# Designing a minibinder against UreE

The surface covered by this binder is one face of a target helix, together with a neighboring strand and the loops around them. It belongs to the urease accessory protein UreE from Ruminiclostridium. The binder is a 63-residue miniprotein that lays two helices across this patch.

Target sequence: MLIDSIICSKPEKIDLTGFDMDYVEVEWYEVSKKILHKTSKKGREVGIKLNIDRALRHGDILHLEGNSAVIVEIPECECIALEPQTLAAMGKACYEIGNRHSPLFYQEERLLMPYDPPLLEALKKCGFVAYKCSARLIRPLGGGTGGHSHGHEHTHETVSKHQHHIHEQGQSYELSNSTR

Starting binder sequence: MNLSGLSREEFTQLMKAAGLAVFDEEAKEAKKNGKKPKKSKKEMLKIFEEFAEEFLEYFKENQ

Backbone model:
Amino acid sequence: MLIDSIICSKPEKIDLTGFDMDYVEVEWYEVSKKILHKTSKKGREVGIKLNIDRALRHGDILHLEGNSAVIVEIPECECIALEPQTLAAMGKACYEIGNRHSPLFYQEERLLMPYDPPLLEALKKCGFVAYKCSARLIRPLGGGTGGHSHGHEHTHETVSKHQHHIHEQGQSYELSNSTR
Amino acid sequence: MNLSGLSREEFTQLMKAAGLAVFDEEAKEAKKNGKKPKKSKKEMLKIFEEFAEEFLEYFKENQ
Repeated sequence: MLIDSIICSKPEKIDLTGFDMDYVEVEWYEVSKKILHKTSKKGREVGIKLNIDRALRHGDILHLEGNSAVIVEIPECECIALEPQTLAAMGKACYEIGNRHSPLFYQEERLLMPYDPPLLEALKKCGFVAYKCSARLIRPLGGGTGGHSHGHEHTHETVSKHQHHIHEQGQSYELSNSTR
Repeated sequence: MNLSGLSREEFTQLMKAAGLAVFDEEAKEAKKNGKKPKKSKKEMLKIFEEFAEEFLEYFKENQ
């Protein structure tokens, strides 16, 4: 089937009682791709070509026909998690993670990132209590491309393969000239 | 962490205070190594002010 629009991004707003629910798995790093070819969990061939300027979201309803629904599911993946106990710790964490150009998510009072062993080690060396977990990466922090490091520090050199279709790094470069 | 007692202004000021602390740490480390800080105090405060804006927008959407 070919999908060119999203019916509803909040499935709880539509009464799906008694529906035959089918799921298309979309990886967190695929949600911004212009064209996706997927096989649903029930074996349906699904082509997705959206003409809108937003990424796919976990829970997006792609198709409703009779008593059948096709829904986007972002699977769990290996993640790094941090649970900052203070606002100061959270700000420092966002700053350090942004400097390393990792995608950043905030869910259930945790900062989440795609799993990357060098990043986990670097965060531990900074003094953070960081750990490996499994989670769905569904709520990116910052709405803009590369915007979570904000204002002055951009790179365009490499999009992380963990987020190669969602955000570019910012446009500014790091300033080496500063005052105290 | 529970942020439910904070006005937007209080949240922003606390985040900017975190930025000053990070600036001071980086300036001390840079001086210890005979270098200048990579970011000015003003730049650091703006970065953390933007973090505050992102979190405040996130909380509004997810309440």

Binder helix 1 runs past target L87, A88, G91 and K92, while helix 2 covers target C94, Y106 and L141. Both reach target Y95. Every structure and binding effect described here is computed, and none is measured.

Each mutant is made from the best design so far, called the incumbent, and compared with it. Mutations are always in the binder.

## 1. F55→M

F55→M is predicted to be severely damaging. In the incumbent, this helix 2 ring lies against target M90, C94, Y106 and L141, bridging helix, strand and loop. Methionine is also hydrophobic, but it is narrower and more flexible, and probably fills that space less well. The mutant cannot be placed reliably on the target, so its new contacts are unknown. The starting design remains the incumbent.

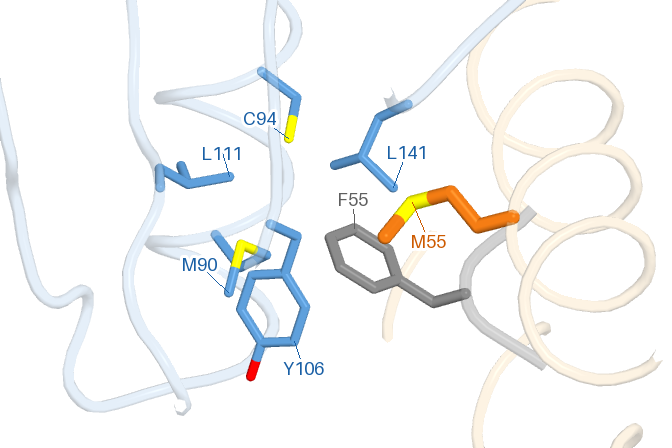
F55→M is shown with the old side chain in gray, the new one in orange, and target M90, C94, Y106 and L141 in blue. These views use one predicted model apiece and draw its polar contacts as dashes; only those that persist from model to model count as bonds in the text.

## 2. M1→L/A18→Y/F23→Q

The calculation strongly disfavors M1→L/A18→Y/F23→Q. Binder M1 rests against target Q85, T86, L87 and M90, and its backbone hydrogen-bonds to E109. In helix 1, A18 faces target A88, while F23 has no lasting contact. A tyrosine may be too bulky for the close approach that alanine allows. However, the mutant has no dependable bound model, and none of its mutations is tested alone.

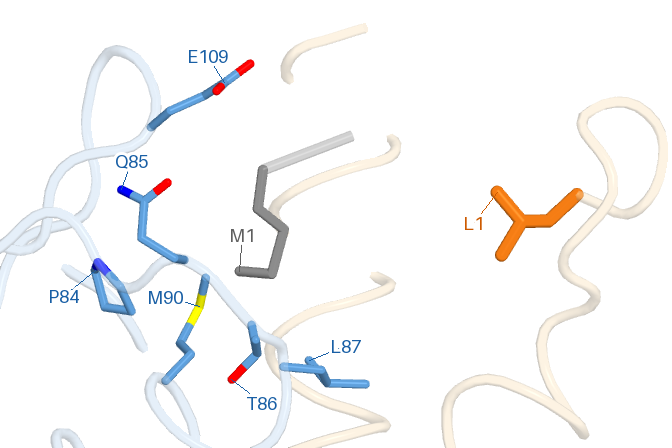
M1→L is overlaid on the incumbent's pose beside target Q85, T86, L87, M90 and E109.

## 3. P37→N/S40→L/E50→Q

P37→N/S40→L/E50→Q is predicted to be very harmful, leaving the binding arrangement uncertain. Binder P37 and S40 lie in the loop between the helices and make no stable target contact, and E50 only grazes target H150 and G151. These contacts do not explain the loss. Possibly the rigid proline and the serine just before helix 2 help set the angle between the helices.

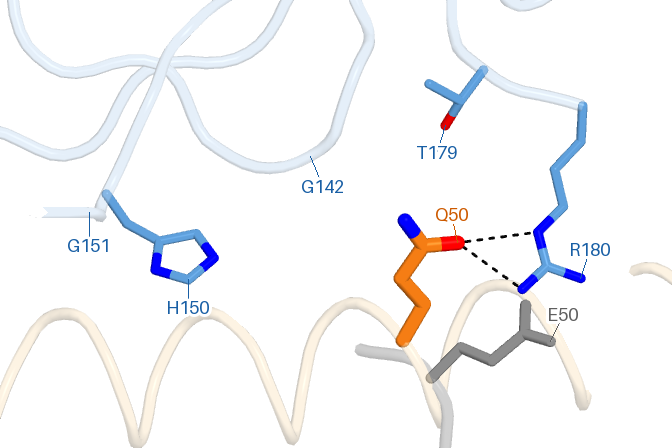
E50→Q appears with target G142, H150 and G151.

## 4. F23→L/E43→Q/E50→K

F23→L/E43→Q/E50→K is heavily disfavored by the calculation, which finds no convincing placement for it. Of these binder positions, only E50 reaches the target, brushing H150 and G151, so direct contacts offer little explanation. Removing one negative charge and reversing another could disturb the electrostatics of helix 2, though F23→L may also contribute.

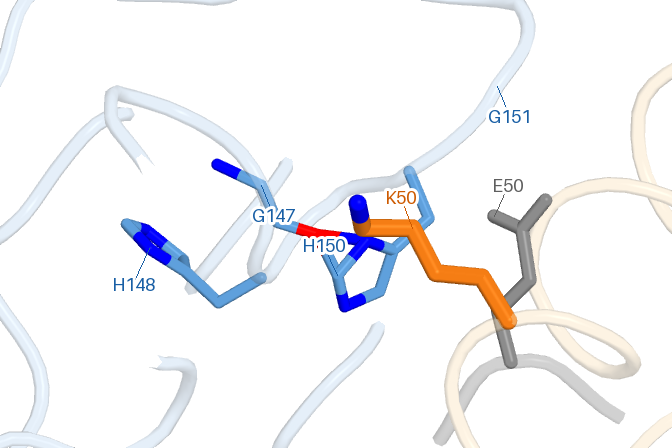
E50→K is superimposed on the incumbent's pose near target H148, H150 and G151.

## 5. F48→S

The single mutation F48→S is predicted to be highly damaging. From helix 2, F48 covers target G91, K92 and Y95. Because glycine has no side chain, it leaves a hollow in the target helix that a large ring can occupy. Small, polar serine would probably leave it empty, consistent with the lack of a well-defined complex.

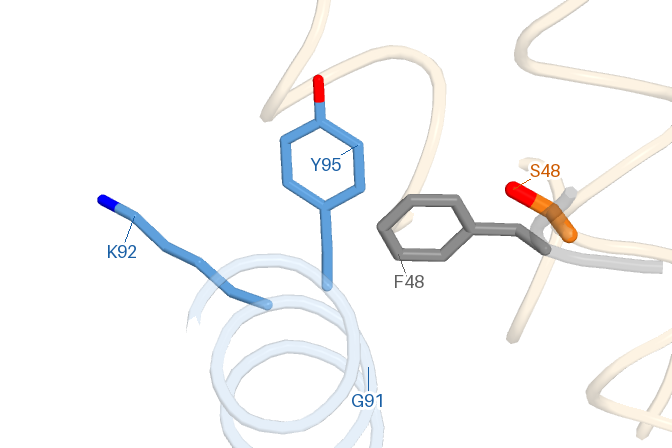
F48→S is laid onto the incumbent's pose opposite target G91, K92 and Y95.

## 6. E43→P

E43→P is disfavored by a wide margin, and no trustworthy bound structure emerges. Binder E43 has no persistent target partner, so the likely cause is its location near the start of helix 2. Proline restricts the backbone and lacks an amide hydrogen. It may distort the segment that presents binder M44 and I47 to target Y95.

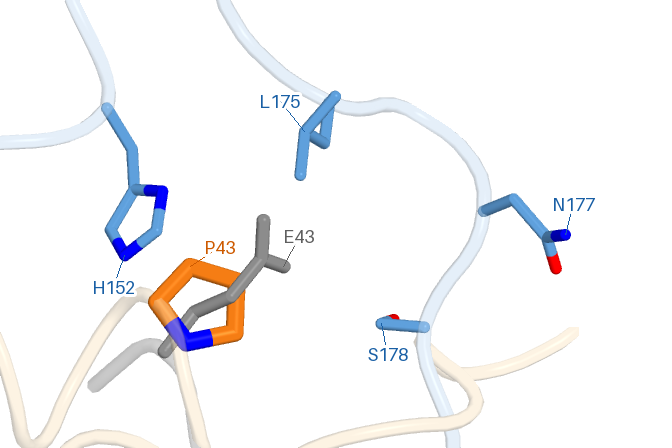
E43→P is overlaid on the incumbent's pose with target H152, L175, N177 and S178.

## 7. K39→T/M44→V/F48→Q

Together, K39→T/M44→V/F48→Q are predicted to be severely harmful. The original loop lysine and both helix 2 residues surround target Y95, and F48 also meets target G91 and K92. The replacements are shorter or more polar and plausibly dismantle this enclosure, although the modelled complex is too uncertain to show it or to assign blame.

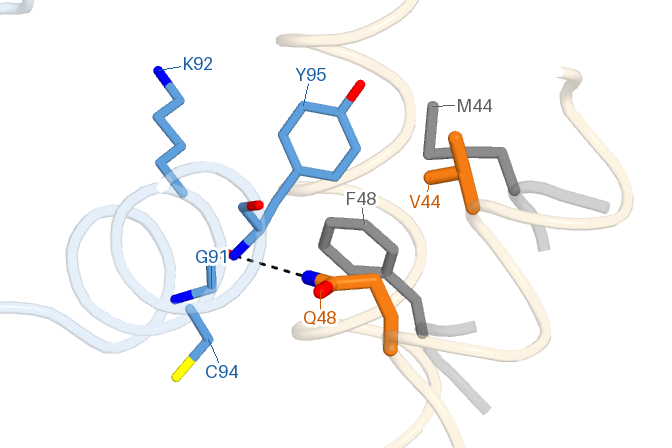
F48→Q and M44→V are drawn with target G91, K92, C94 and Y95.

## 8. E43→R

E43→R is predicted to be tolerated, with essentially no change in standing. The binder shifts on the target, but neither glutamate nor arginine holds a contact. Since charge reversal is acceptable here, the proline result more likely reflects backbone geometry than loss of the acid. The mutation is not kept.

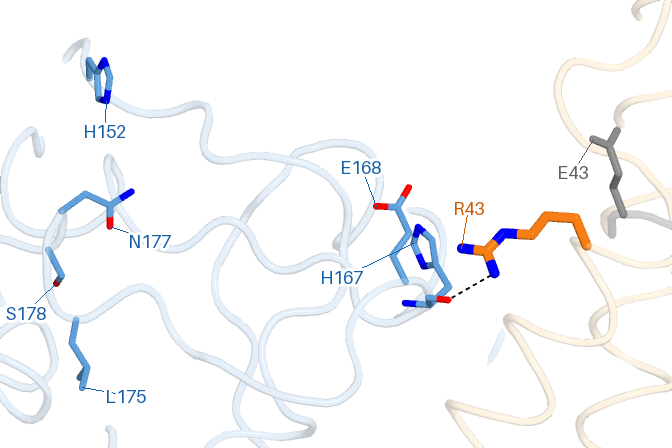
E43→R is shown near target H152, H167, E168 and L175.

## 9. E43→D/F48→E/Y58→R

The calculation sharply disfavors E43→D/F48→E/Y58→R and cannot settle on a binding mode. F48→E brings a charge to the site over target G91, where burial should be costly. Y58→R removes a helix 2 ring that leans on target Y106 and R139 and hydrogen-bonds to the Y106 backbone; arginine might also repel R139. Position 43 loses no contact, though aspartate suits helices less well. These effects cannot be separated.

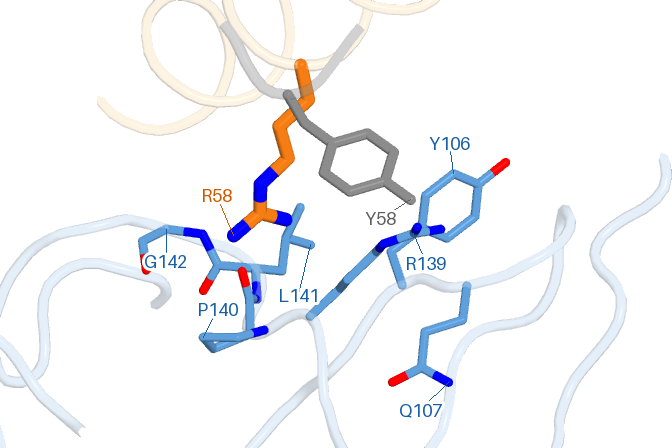
Y58→R is superimposed on the incumbent's pose beside target Y106, R139 and L141.

## 10. K41→P/E43→F/F48→L

K41→P/E43→F/F48→L is predicted to be very damaging, with no reliable docking geometry. Only F48 has steady target partners beforehand: G91, K92 and Y95. Leucine keeps the hydrophobicity but loses the flat aromatic face. That may matter, although the new proline and phenylalanine early in helix 2 prevent a verdict on leucine alone. The starting design is still the incumbent.

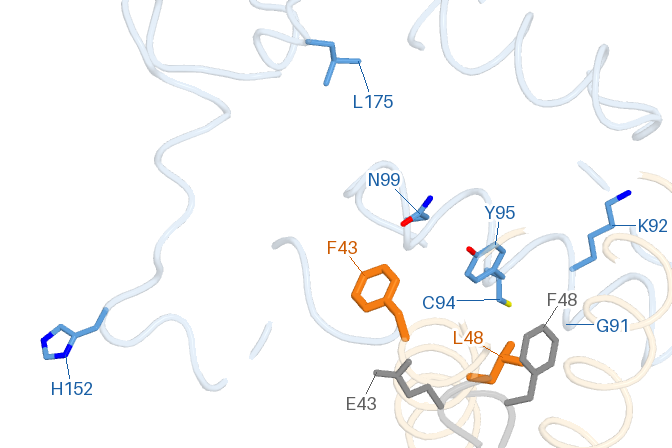
F48→L and E43→F appear with target G91, K92, Y95, H152 and L175.

## 11. L3→F/F11→M/K16→M

L3→F/F11→M/K16→M is predicted to be advantageous and becomes the incumbent. In the binder's N-terminal loop, L3 has no regular partner, whereas F3 settles against target T86, L87 and M90, taking over those contacts from binder M1. In helix 1, M11 preserves the contact with target L87, and position 16 stays out of the interface. The pose adjusts, and binder F51 now also reaches target G91.

An aromatic ring may cover the hydrophobic patch at L87 and M90 better than a flexible terminal methionine. Still, the gain belongs to the combination, and all three mutations carry forward.

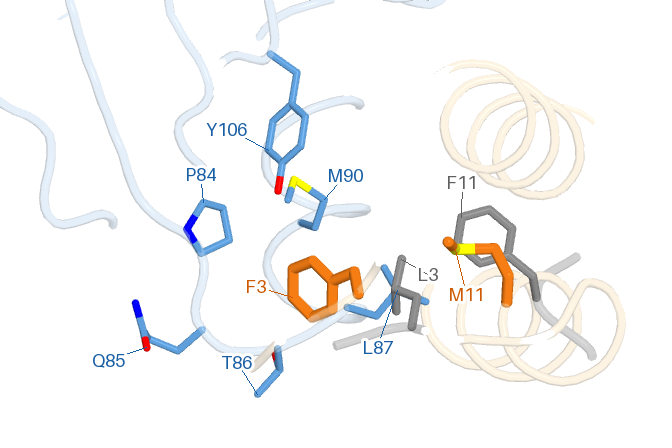
L3→F and F11→M are shown with target T86, L87, M90 and Y106.

## 12. K46→S

K46→S is predicted to be harmless but brings no gain, so it is not adopted. Neither side chain at this helix 2 position engages the target consistently. Elsewhere, a hydrogen bond from binder K39 to target Y95 disappears, suggesting that this bond contributes little.

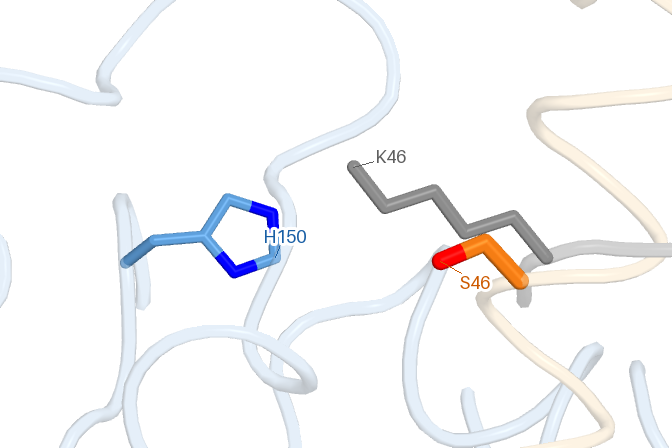
K46→S is drawn alongside target H150.

## 13. M15→E/E26→R/E54→A

M15→E/E26→R/E54→A is strongly disfavored by the calculation. In helix 1, M15 covers target L87 and G91, a poor environment for a carboxylate, while E26 lies against target Y95 and hydrogen-bonds to it. Arginine's side chain cannot accept a hydrogen bond as glutamate's can. Alanine at 54 may also fall short of target G142, which the glutamate touches. Without a credible model of the mutant complex, each explanation remains tentative.

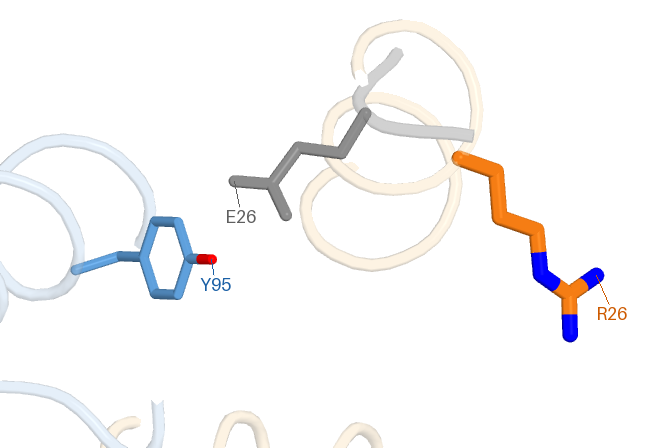
E26→R is laid onto the incumbent's pose next to target Y95.

## 14. L14→V/E25→Q/F55→L

L14→V/E25→Q/F55→L is predicted to be markedly harmful. In the shifted complex, binder V14 keeps target L87 and adds A88. Further along helix 1, neutral Q25 loses the salt bridge to target K92. Binder L55 retains target M90 and L141 but no longer reaches C94 or Y106. Either loss could explain the result, and the second agrees with F55→M in suggesting a need for the full ring.

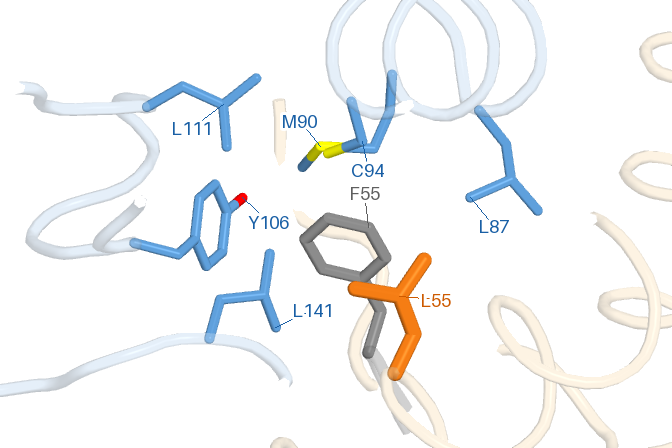
F55→L appears among target M90, C94, Y106 and L141.

## 15. F59→A

The calculation disfavors F59→A, though less severely than the preceding mutant. In the incumbent, F59 near the end of helix 2 touches target Y106, which alanine cannot reach. The binder moves: its M1 gains contacts with target T86 and L87 and a backbone hydrogen bond to Y106. Meanwhile, binder F3 loses target T86, Y58 loses target L141, and K39 loses its hydrogen bond to target Y95. The ring thus seems to help seat the whole binder, and it stays.

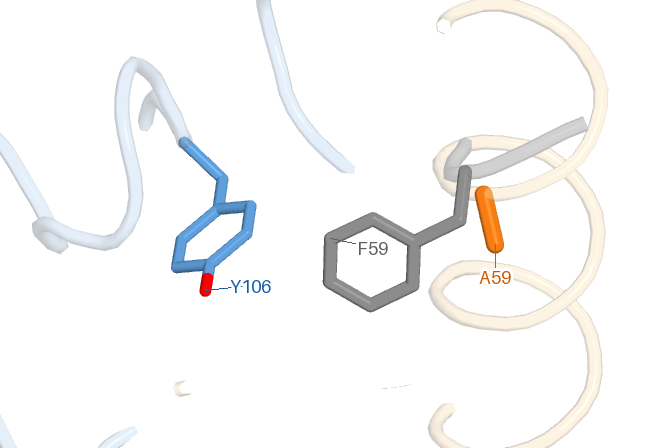
F59→A is shown beside target Y106.

## 16. E54→Y

E54→Y is predicted to be tolerated, about level with the incumbent, and is not kept. At this helix 2 position, glutamate meets only target G142, whereas tyrosine also reaches L141 and L175. However, the pose changes and binder Y58 loses target L141. The new contacts may merely offset that loss.

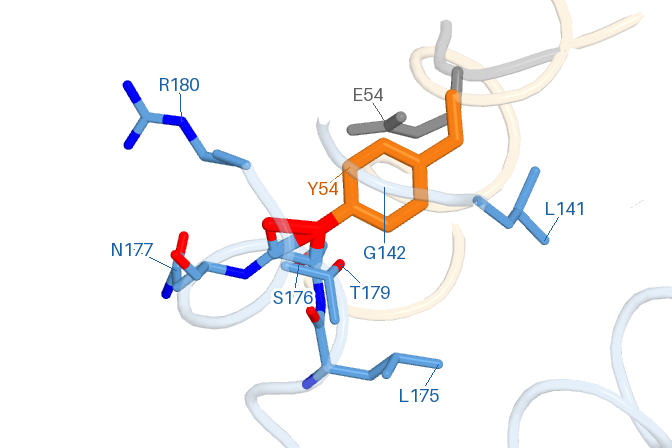
E54→Y is drawn with target L141, G142 and L175.

## 17. E54→M

E54→M is predicted to be helpful and is retained. Methionine keeps the contact with target G142 and adds L141, while binder Y58 also remains against L141. A flexible nonpolar chain probably suits this leucine better than a carboxylate does, and appears to fit without the rearrangement that accompanies tyrosine.

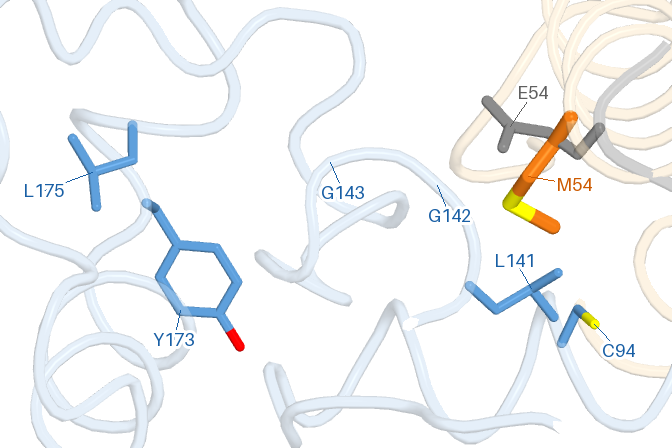
E54→M appears with target C94, L141, G142 and L175.

## What this target wants from a binder

The best design overall is mutant 17, carrying L3→F/F11→M/K16→M/E54→M. The calculation favors it over the starting design and models its interface with confidence.

Final binder sequence: MNFSGLSREEMTQLMMAAGLAVFDEEAKEAKKNGKKPKKSKKEMLKIFEEFAEMFLEYFKENQ

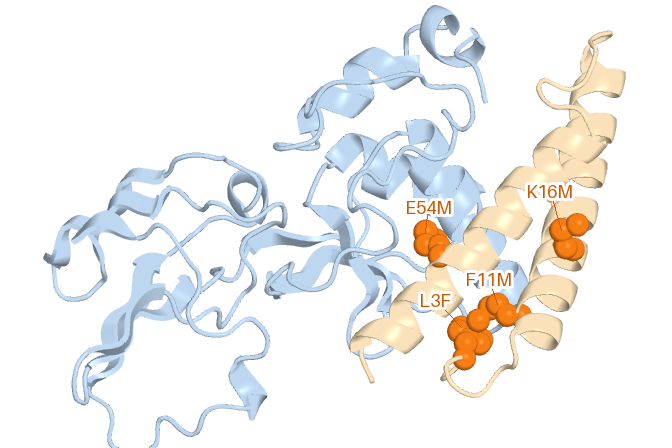
The final complex shows the target in pale blue and the binder in pale orange, with the side chains of L3→F/F11→M/K16→M/E54→M as orange spheres.

The predictions favor a continuous hydrophobic face anchored by aromatic rings. Single mutations give the clearest support to binder F48 over target G91 and Y95, F55 between target M90, C94, Y106 and L141, and F59 beside target Y106. Binder F51 and Y58 complete this face in the model. At its edge, position 54 does better with methionine than with glutamate or tyrosine.

Evidence from combined mutations is less direct. It favors nonpolar binder residues at 3, 11, 14 and 15 around target L87, a small residue at 18, and an acid at 25 to pair with target K92. It also favors keeping binder E26, K39 and M44 around target Y95.

The predictions argue against shrinking the aromatic anchors, putting polar or charged groups in the hydrophobic face, and introducing proline at 43. Positions 43 and 46 accept some polar replacements, but a lack of target contact does not guarantee freedom: the connecting loop and the start of helix 2 may hold the binding face in shape.